How does a small protein grip a surface that is rich in positive charge and short of large hydrophobic side chains? That was the problem posed by a site on the tRNA (5-methylaminomethyl-2-thiouridine)(34)-methyltransferase MnmD from Bacteroidales. Lysines and arginines offered salt bridges, but packing had to rely largely on prolines, glycines, histidine rings and the carbon stems of the charged residues.

The target sequence: MTKLISAITSDGSSTIYSELHGAYYHSLNGALTESKHIFVEAGYKEAIRVRGDVSILEVGFGTGLNAALTAAEASYSGIKISYMAIEKYPVTDEVIKTLNYGEMLGTEAATLWGKIIRAPWSCEVQISSLFSITKICTDFILWPAPQNRYNLIYFDAFAPDDQPEMWTQPQFLKLFNSLLEGGILVTFSSKGSVKEALRQSGFTVHRIPGPPGKRHILRACKSAT

The starting design, an 89-residue minibinder: SIRTLEVDGKSFEMSERAYEDMEELLALFRMETRELAKEAKGDEEKKEELKEFLEKFYREYFIDDAGEELGEEIIEAALKEMEEEVLNQ

Computed backbone of the complex, before any changes:
């Protein structure tokens, strides 16, 4: 495992990728850069191209970074977001204290992050005029996802080698059924077994390249064809 | 059904699903290599760094999509193909 999560919790240091260009600046923002590329750019911005208000499910709330970045995007897009986040093991206060998101995020996103982290669990909380979040502390494997509810899924569990039980056809089938027609799922792993499990669940799967030297990701689509 | 992938004049047989995955991966590999080769033009040190980067970065993807034996053969052929294309410019 690359310890990408470890790099975020180390705060103020980052694992540096050797790149032909811009390596040092990008490595200082590695976790933020990948969250923006995977979830905001490949996911959120694609999902809102054809619609107004969106309903998002995040599997693996983690540190709340994806939620905060998405909430900040609502201000720019004018799109109302209803955000559901599932987490089995909420991050501890100790881990939260090691994060430097107040310094790395712009003022708006950092303020939203603070509100998101402090929001009580198990109830819908209005974070801004355009963004509400419901955080549920539960085992995703046991959670009965609603059917035909979401436009977009952020699948951000630990990597397949670390949490293989999350990356199986039954779990992806549950997610497929929870999506509205035309809905999409984005995730950081492009491992072949993950692609196959998604396809067996009914998704059409696309590999999305990053900037040169950044890992490839998947976008899975629920479509008639 | 069985499909045949052609890379650097070599033929590789695989399932329809593996072929689709490998065509997608090859297209990305070729596109990224050509893009980065522009940055390394006229600079032998950068060209060597590019070769090392491409082999290290893409090897796991080819193995994952096609299996260790076939994936290794395909990435080797793809690197040779692009080395010839980049050097000849």
């Amino acid at each position: 495992m690359t310890k990408l999560i470890s790099a975020i919790t180390s705060d103020g240091s980052s694992t540096i990728y050797s790149e032909l260009h811009g390596a040092y600046y990008h490595s200082l923002n590695g976790a933020l850069t990948e969250s923006k590329h995977i979830f905001v750019e490949a996911g959120y911005k694609e999902a809102i191209r054809v619609r107004g208000d969106v309903s998002i499910l995040e599997v693996g709330f983690g540190t709340g970074l994806n939620a905060a970045l998405t909430a900040a995007e609502a201000s720019y897009s004018g799109i109302k977001i209803s955000y559901m986040a599932i987490e089995k093991y909420p991050v501890t206060d100790e881990v939260i204290k090691t994060l430097n998101y107040g310094e790395m995020l712009g003022t708006e996103a950092a303020t939203l992050w603070g509100k998101i982290i402090r929001a009580p669990w198990s109830c819908e909380v209005q974070i801004s005029s355009l963004f509400s979040i419901t955080k549920i502390c539960t085992d995703f494997i046991l959670w009965p996802a609603p059917q035909n509810r979401y436009n977009l899924i952020y699948f951000d569990a630990f990597a397949p080698d670390d949490q293989p039980e999350m990356w199986t056809q039954p779990q992806f089938l549950k997610l497929f059924n929870s999506l509205l027609e035309g809905g999409i799922l984005v995730t950081f792993s492009s491992k072949g077994s993950v692609k196959e499990a998604l396809r067996q669940s009914g998704f059409t799967v696309h590999r999305i390249p990053g900037p040169p030297g950044k890992r490839h990701i998947l976008r899975a689509c629920k479509s008639a064809t | 059904s069985i499909r045949t992938l052609e890379v650097d004049g070599k033929s590789f047989e695989m399932s329809e699903r593996a072929y689709e995955d490998m065509e997608e991966l090859l297209a990305l590999f070729r596109m990224e290599t050509r893009e980065l080769a522009k940055e390394a033009k006229g600079d032998e040190e950068k060209k060597e760094e590019l070769k090392e980067f491409l082999e290290k970065f893409y090897r796991e993807y080819f193995i994952d999509d096609a299996g260790e034996e076939l994936g290794e053969e395909i990435i080797e052929a793809a690197l040779k193909e692009m080395e010839e294309e980049v050097l000849n410019q």

Every structure and binding outcome described here was computed rather than measured. A script made each mutant from the incumbent, the best design so far, and changes were carried forward only when the mutant replaced it.

In the starting model, two binder helices faced the site. The binder's D21 and D65 paired with basic residues, while its L28, F57 and Y61 gathered around the target's H216.

The first mutant changed E to D at position 24, E to V at position 35 and L to E at position 36, and was predicted to weaken binding. In the binder's first helix, L36 had rested against target P212, E35 had grazed that proline, and E24 had brushed target H206 and R207. The mutant could not be placed reliably. A carboxylate may be a poor substitute for leucine beside a proline ring, though any of the three changes could have contributed.

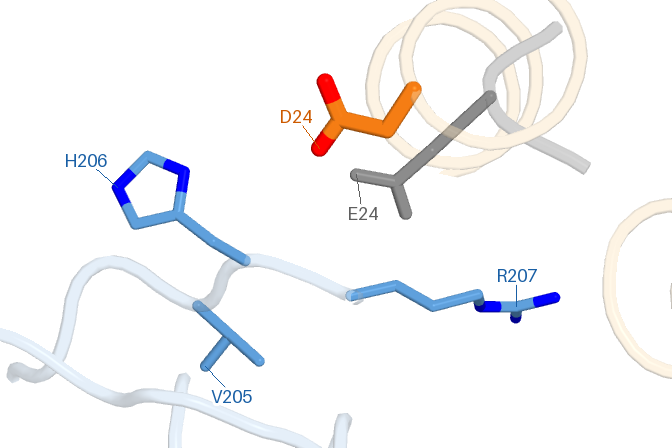
E to D at position 24 near target V205, H206 and R207, with the old side chain in gray, the new one in orange and target residues in blue. The close-ups each come from a single predicted structure, whose polar contacts are dashed; only those that persist from model to model count as bonds in the text.

Changing L to K at position 25, E to K at position 35 and E to Y at position 39 gave a predicted loss. Binder L25 had lightly touched target R207 and H216, whereas E39, in a loop, had no lasting partner. No dependable pose emerged, but adding two lysines and removing two acids plausibly made the binder less suited to a basic surface.

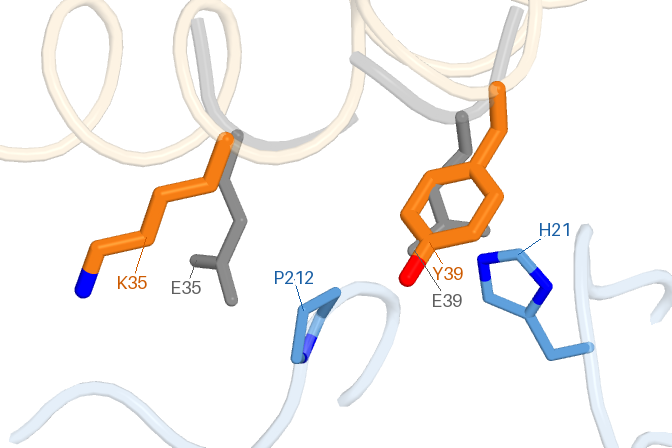
E to Y at position 39 and E to K at position 35, overlaid on the earlier pose, with target H21 and P212.

The next mutant combined S to M at position 1, F to H at position 57 and I to F at position 75, and was expected to enhance affinity. In the binder's second helix, F57 had lain along the target loop from G213 to H216. The smaller, more polar histidine packed only against target R215, and binder E24 gained packing against target H206. Positions 1 and 75 made no steady contact before or after, so the contacts did not clearly explain the gain. All three changes entered the incumbent.

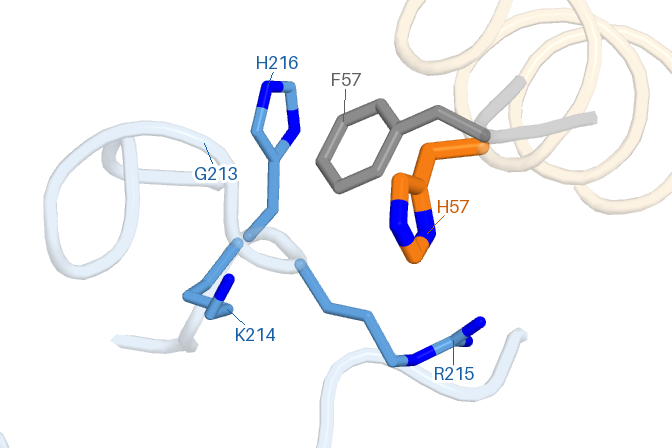
F to H at position 57, beside target G213, K214, R215 and H216.

E to M at position 24 with D to Y at position 65 was predicted to be severely damaging. Binder E24 had hydrogen-bonded to target H206, and D65, on the second helix, had formed salt bridges with target K195 and R207. The new complex was too uncertain to interpret, but neither replacement carried a charge, so lost electrostatic pairing was a likely cause.

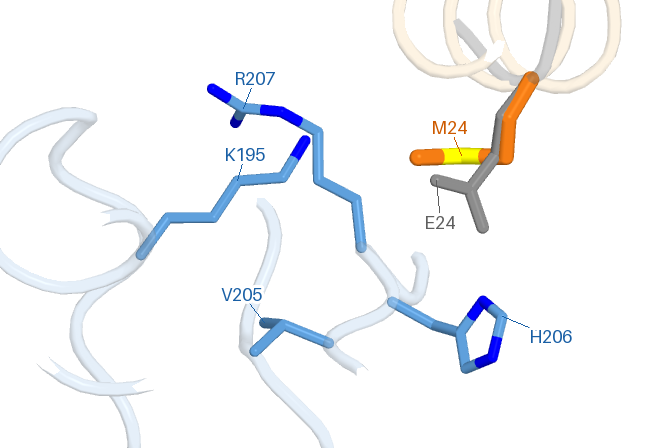
E to M at position 24, superimposed on the earlier pose, with target K195, V205, H206 and R207.

L to P at position 28 and E to A at position 60 together brought a large predicted loss. Binder L28 had nestled against target R207, P209 and H216, while E60 had no stable contact. The prediction settled on no convincing arrangement. Proline lacks the backbone hydrogen that a helix uses for bonding, so it may have distorted the first helix as well as removing the leucine's packing.

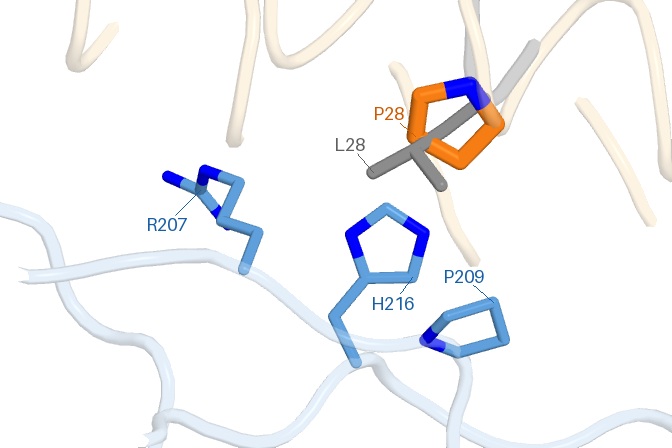
L to P at position 28, laid onto the earlier pose, with target R207, P209 and H216.

A mutant with V to L at position 7, Y to E at position 61 and E to L at position 73 was expected to reduce affinity. Binder Y61 had packed against target R207, R215 and H216 and hydrogen-bonded to the H216 backbone. Glutamate formed a salt bridge with R207 and still bonded to and touched H216, while binder E24 shifted from target H206 to R207. The new charge pair perhaps failed to repay the loss of a broad aromatic surface, although positions 7 and 73, both out of contact, could have affected the fold.

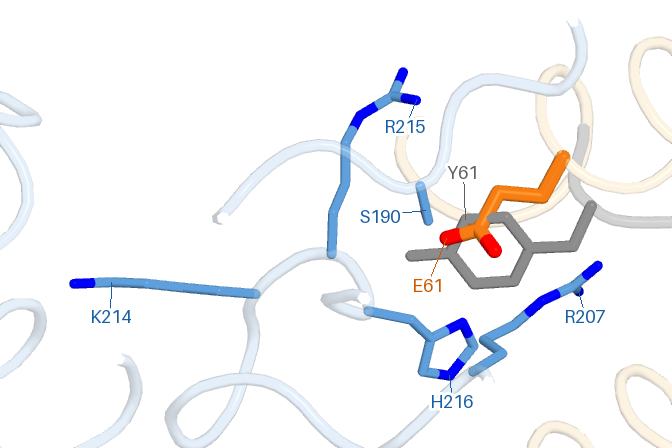
Y to E at position 61, with target R207, R215 and H216.

D to P at position 21, L to V at position 28 and D to E at position 65 were jointly predicted to impair binding greatly. Binder D21 had bridged target K195 and R199, so all three changes struck well-connected residues. With no trustworthy pose, several explanations remained: proline removed a charge and could strain the helix, valine had less reach than leucine, and glutamate pushed its carboxylate farther out.

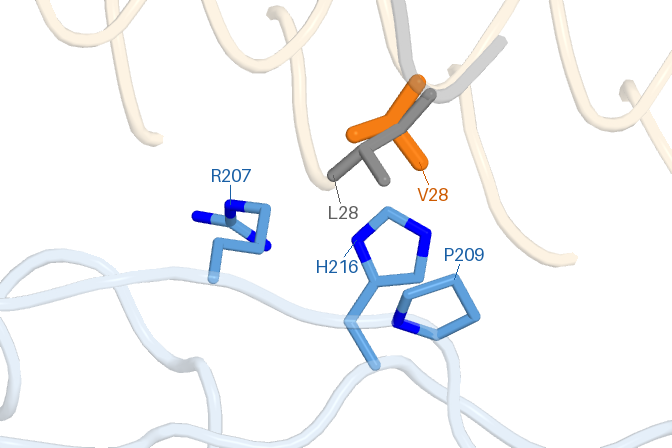
L to V at position 28, facing target R207, P209 and H216.

Changing E to F at position 60 and Y to F at position 61 was predicted to weaken binding sharply. The binder's placement became uncertain. Phenylalanine kept the ring of Y61 but lacked its hydroxyl, which suggested a role for the hydrogen bond to the backbone of target H216. A potentially exposed hydrophobic ring at position 60 was another suspect.

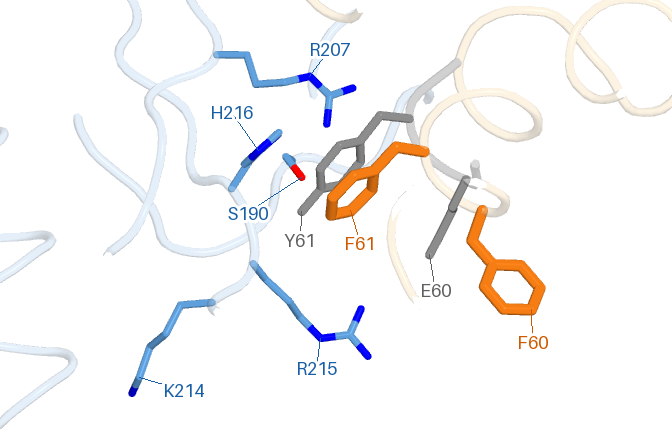
Y to F at position 61 and E to F at position 60, near target R207, K214, R215 and H216.

D to A at position 21, E to D at position 24 and E to V at position 32 produced a steep predicted loss. Binder E32 had only skimmed target H216, but alanine could not reproduce the salt bridges from binder D21 to target K195 and R199, and a shorter acid at position 24 might have fallen short of target H206. No reliable complex was available to check these ideas.

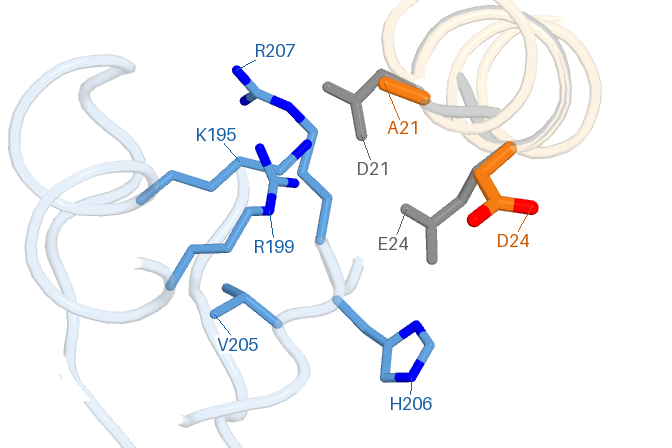
E to D at position 24 and D to A at position 21, overlaid on the earlier pose, with target K195, R199, H206 and R207.

The combination of R to L at position 17, E to I at position 60 and D to E at position 65 was predicted to be highly damaging. Binder R17 had paired with target E196 and lain against target R199 despite their like charges. Leucine could not keep that salt bridge, and the mutant found no well-defined position. Glutamate at position 65 had now accompanied two large losses, hinting that length mattered there as well as charge.

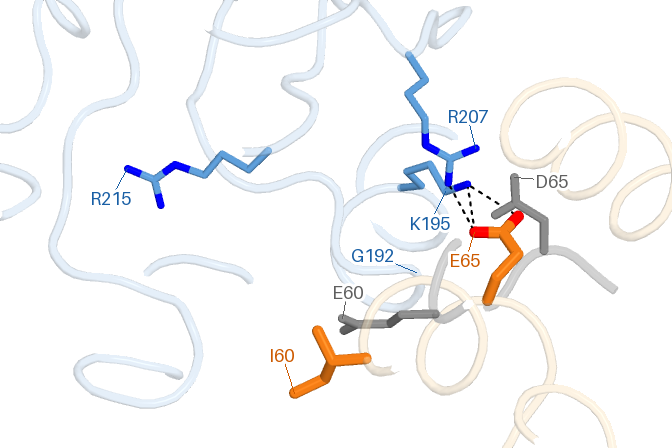
D to E at position 65 and E to I at position 60, with target G192, K195, R207 and R215.

L to I at position 25 plus E to I at position 60 was expected to reduce affinity substantially. The old contacts hardly explained this, since binder L25 had touched the target only lightly and E60 not steadily, and the new geometry was unresolved. Isoleucine branches close to the backbone, so placing one in each interface helix may have disturbed their shape or packing.

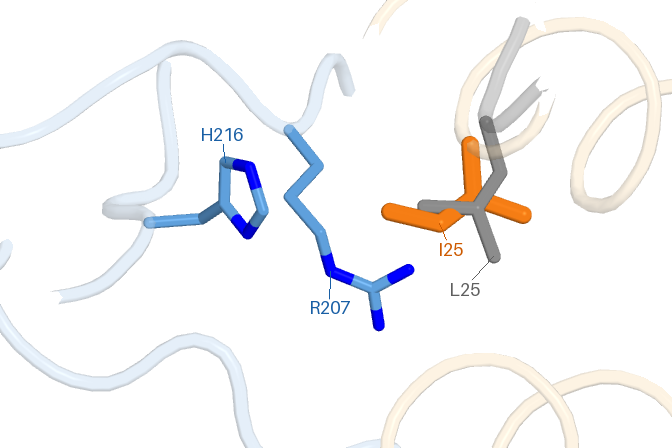
L to I at position 25, near target R207 and H216.

A to V at position 37 with F to M at position 53 was predicted to strengthen binding greatly. Binder F53 had packed against target G213 and K214, and methionine kept only the glycine contact. Position 37 stayed out of contact. Elsewhere, binder E24 traded its hydrogen bond with target H206 for one to the R207 backbone, binder E24 and L25 both packed against R207, and binder D64 lost its packing on target G192. A flexible methionine, or altered internal packing around valine, may have let the helices seat better. This mutant became the incumbent.

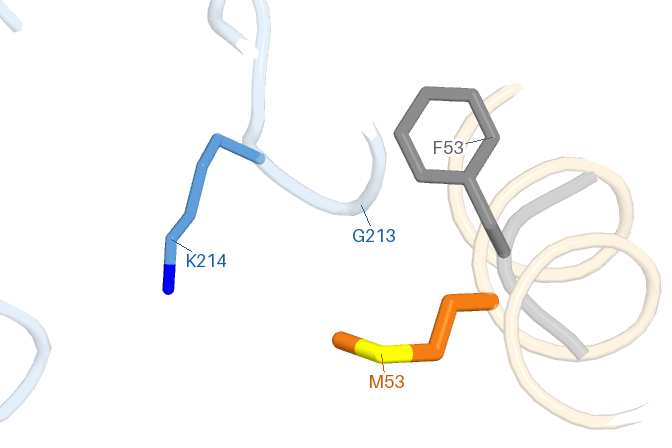
F to M at position 53, beside target G213 and K214.

E to K at position 35 and Y to E at position 61 led to a large predicted loss. Binder E61 looked well connected, with a salt bridge to target R207, packing on R215 and H216, and hydrogen bonds to H216. However, binder L28 lost its contact with target P209, and binder E32 its hydrogen bond to H216. Local gains apparently came at the first helix's expense, and K35, though without a steady partner, made the binder more positive.

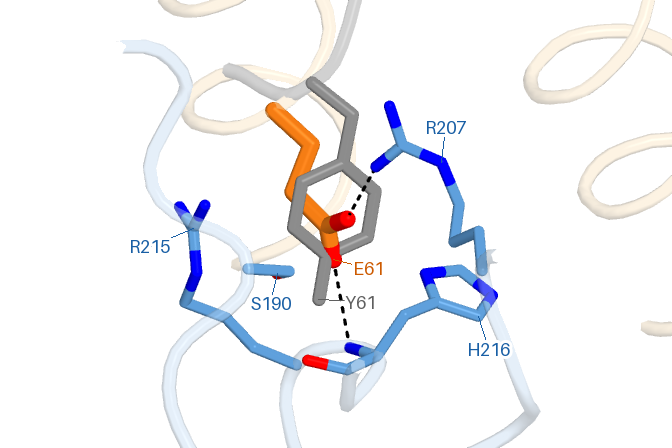
Y to E at position 61, among target S190, R207, R215 and H216.

A mutant carrying D to Q at position 21, L to F at position 28 and E to S at position 32 was predicted to impair binding. It adopted a different pose. Binder Q21 lost the salt bridges to target K195 and R199, S32 no longer bonded to target H216, and F28 lay against target H37, E41, A42 and P209. A bulkier side chain and fewer polar anchors may together have displaced the binder.

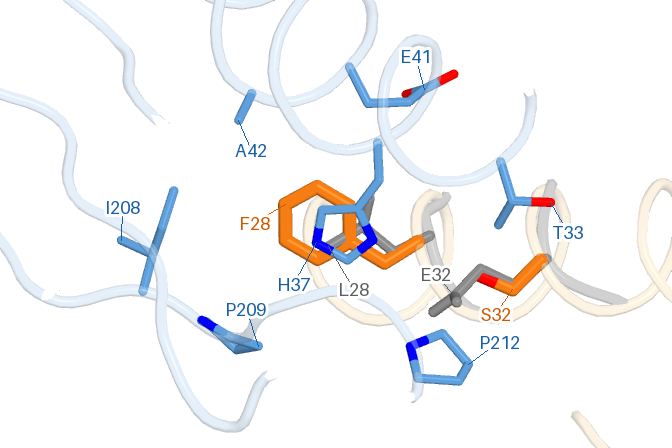
L to F at position 28 and E to S at position 32, with the old binder laid onto the new pose near target T33, H37, E41, A42 and P209.

M to S at position 31, M to I at position 53 and E to K at position 55 were together predicted to be advantageous. Binder I53 packed against target G213 as methionine had, S31 gave up a faint contact with target P209, and position 55 remained unpartnered. The more rigid isoleucine may have fitted the glycine backbone better, but the contacts revealed no clear cause. All three changes were kept.

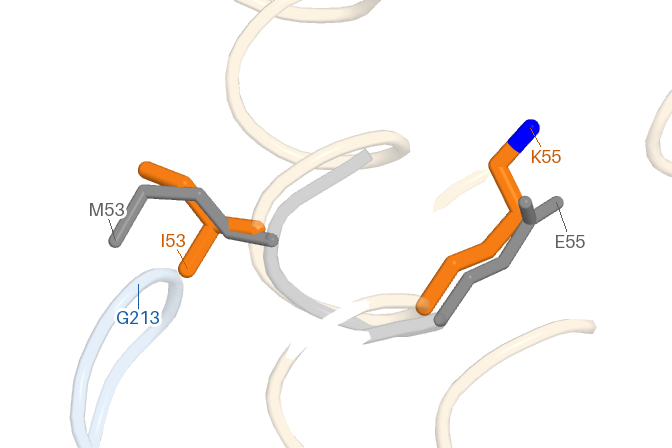
M to I at position 53 and E to K at position 55, with target G213.

Changing R to W at position 17, I to N at position 53 and Y to H at position 61 was expected to reduce affinity drastically. The model offered no credible placement. Tryptophan could not form a salt bridge with target E196, asparagine replaced the nonpolar partner of target G213, and histidine probably lacked the reach to bond to the backbone of target H216.

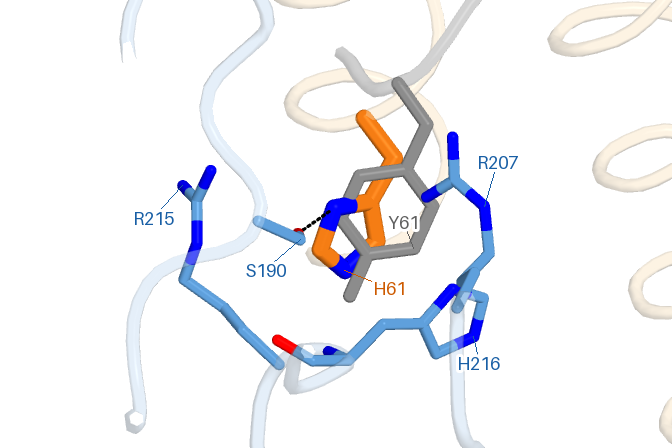
Y to H at position 61, near target S190, R207, R215 and H216.

L to S at position 28, H to Q at position 57 and Y to W at position 61 gave a heavy predicted loss. The new contacts could not be established. Serine presumably gave up much of the packing against target R207, P209 and H216, glutamine removed a ring beside target R215, and tryptophan offered more bulk without tyrosine's hydroxyl.

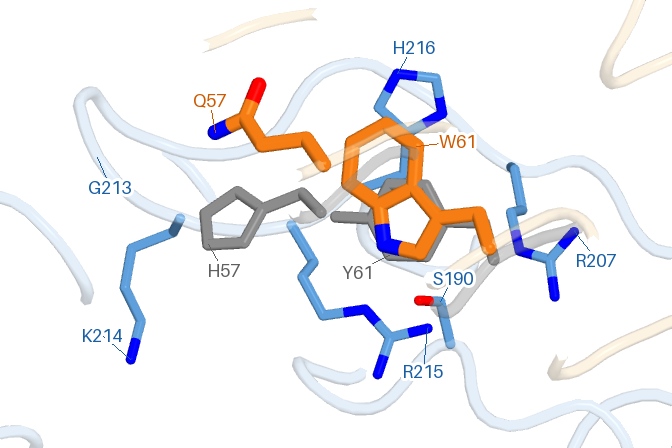
Y to W at position 61 and H to Q at position 57, with target R207, G213, K214, R215 and H216.

The best design overall was the incumbent carrying M1, S31, V37, I53, K55, H57 and F75. It had a confidently modelled interface and was predicted to improve binding greatly over the start.

Its sequence: MIRTLEVDGKSFEMSERAYEDMEELLALFRSETRELVKEAKGDEEKKEELKEILKKHYREYFIDDAGEELGEEIFEAALKEMEEEVLNQ

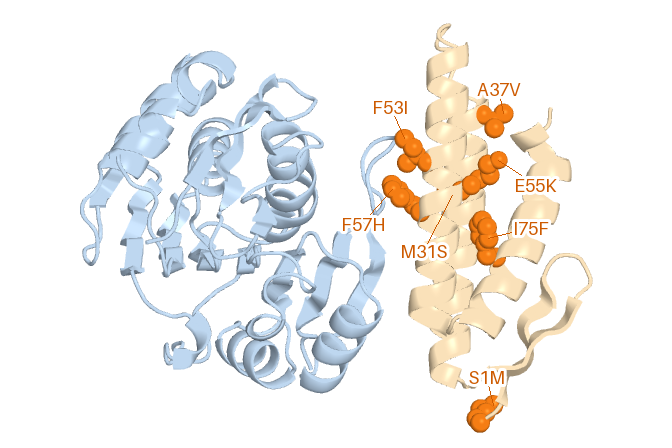
The final complex, with the target in pale blue, the binder in pale orange and side chains that differ from the start as orange spheres.

Because every mutant carried several changes, the preferences at individual positions remained inferences. Taken together, the predictions favored well-placed acids around a compact patch of packing. Binder D21 paired with target K195 and R199, and binder D65 with target K195 and R207. Binder E24 reached target K195 and the R207 backbone, while binder R17 met the target's acidic E196. Binder E60 paired with target R215 in the final model, and every mutant that replaced it fared much worse.

For packing, the predictions favored leucine at binder positions 25 and 28, against target R207 and, for L28, P209 and H216. Position 61 appeared best served by tyrosine, offering both a ring and a hydrogen bond to the backbone of target H216, a residue also bonded by binder E32 and Y58. Along the target's glycine-rich loop, the gains came with smaller replacements for phenylalanine: methionine or isoleucine at position 53, and histidine at position 57. The predictions argued against prolines in the interface helices, lysines on the target-facing side of the first helix, removing or resizing the anchoring acids, and trading the tyrosine's ring for another salt bridge.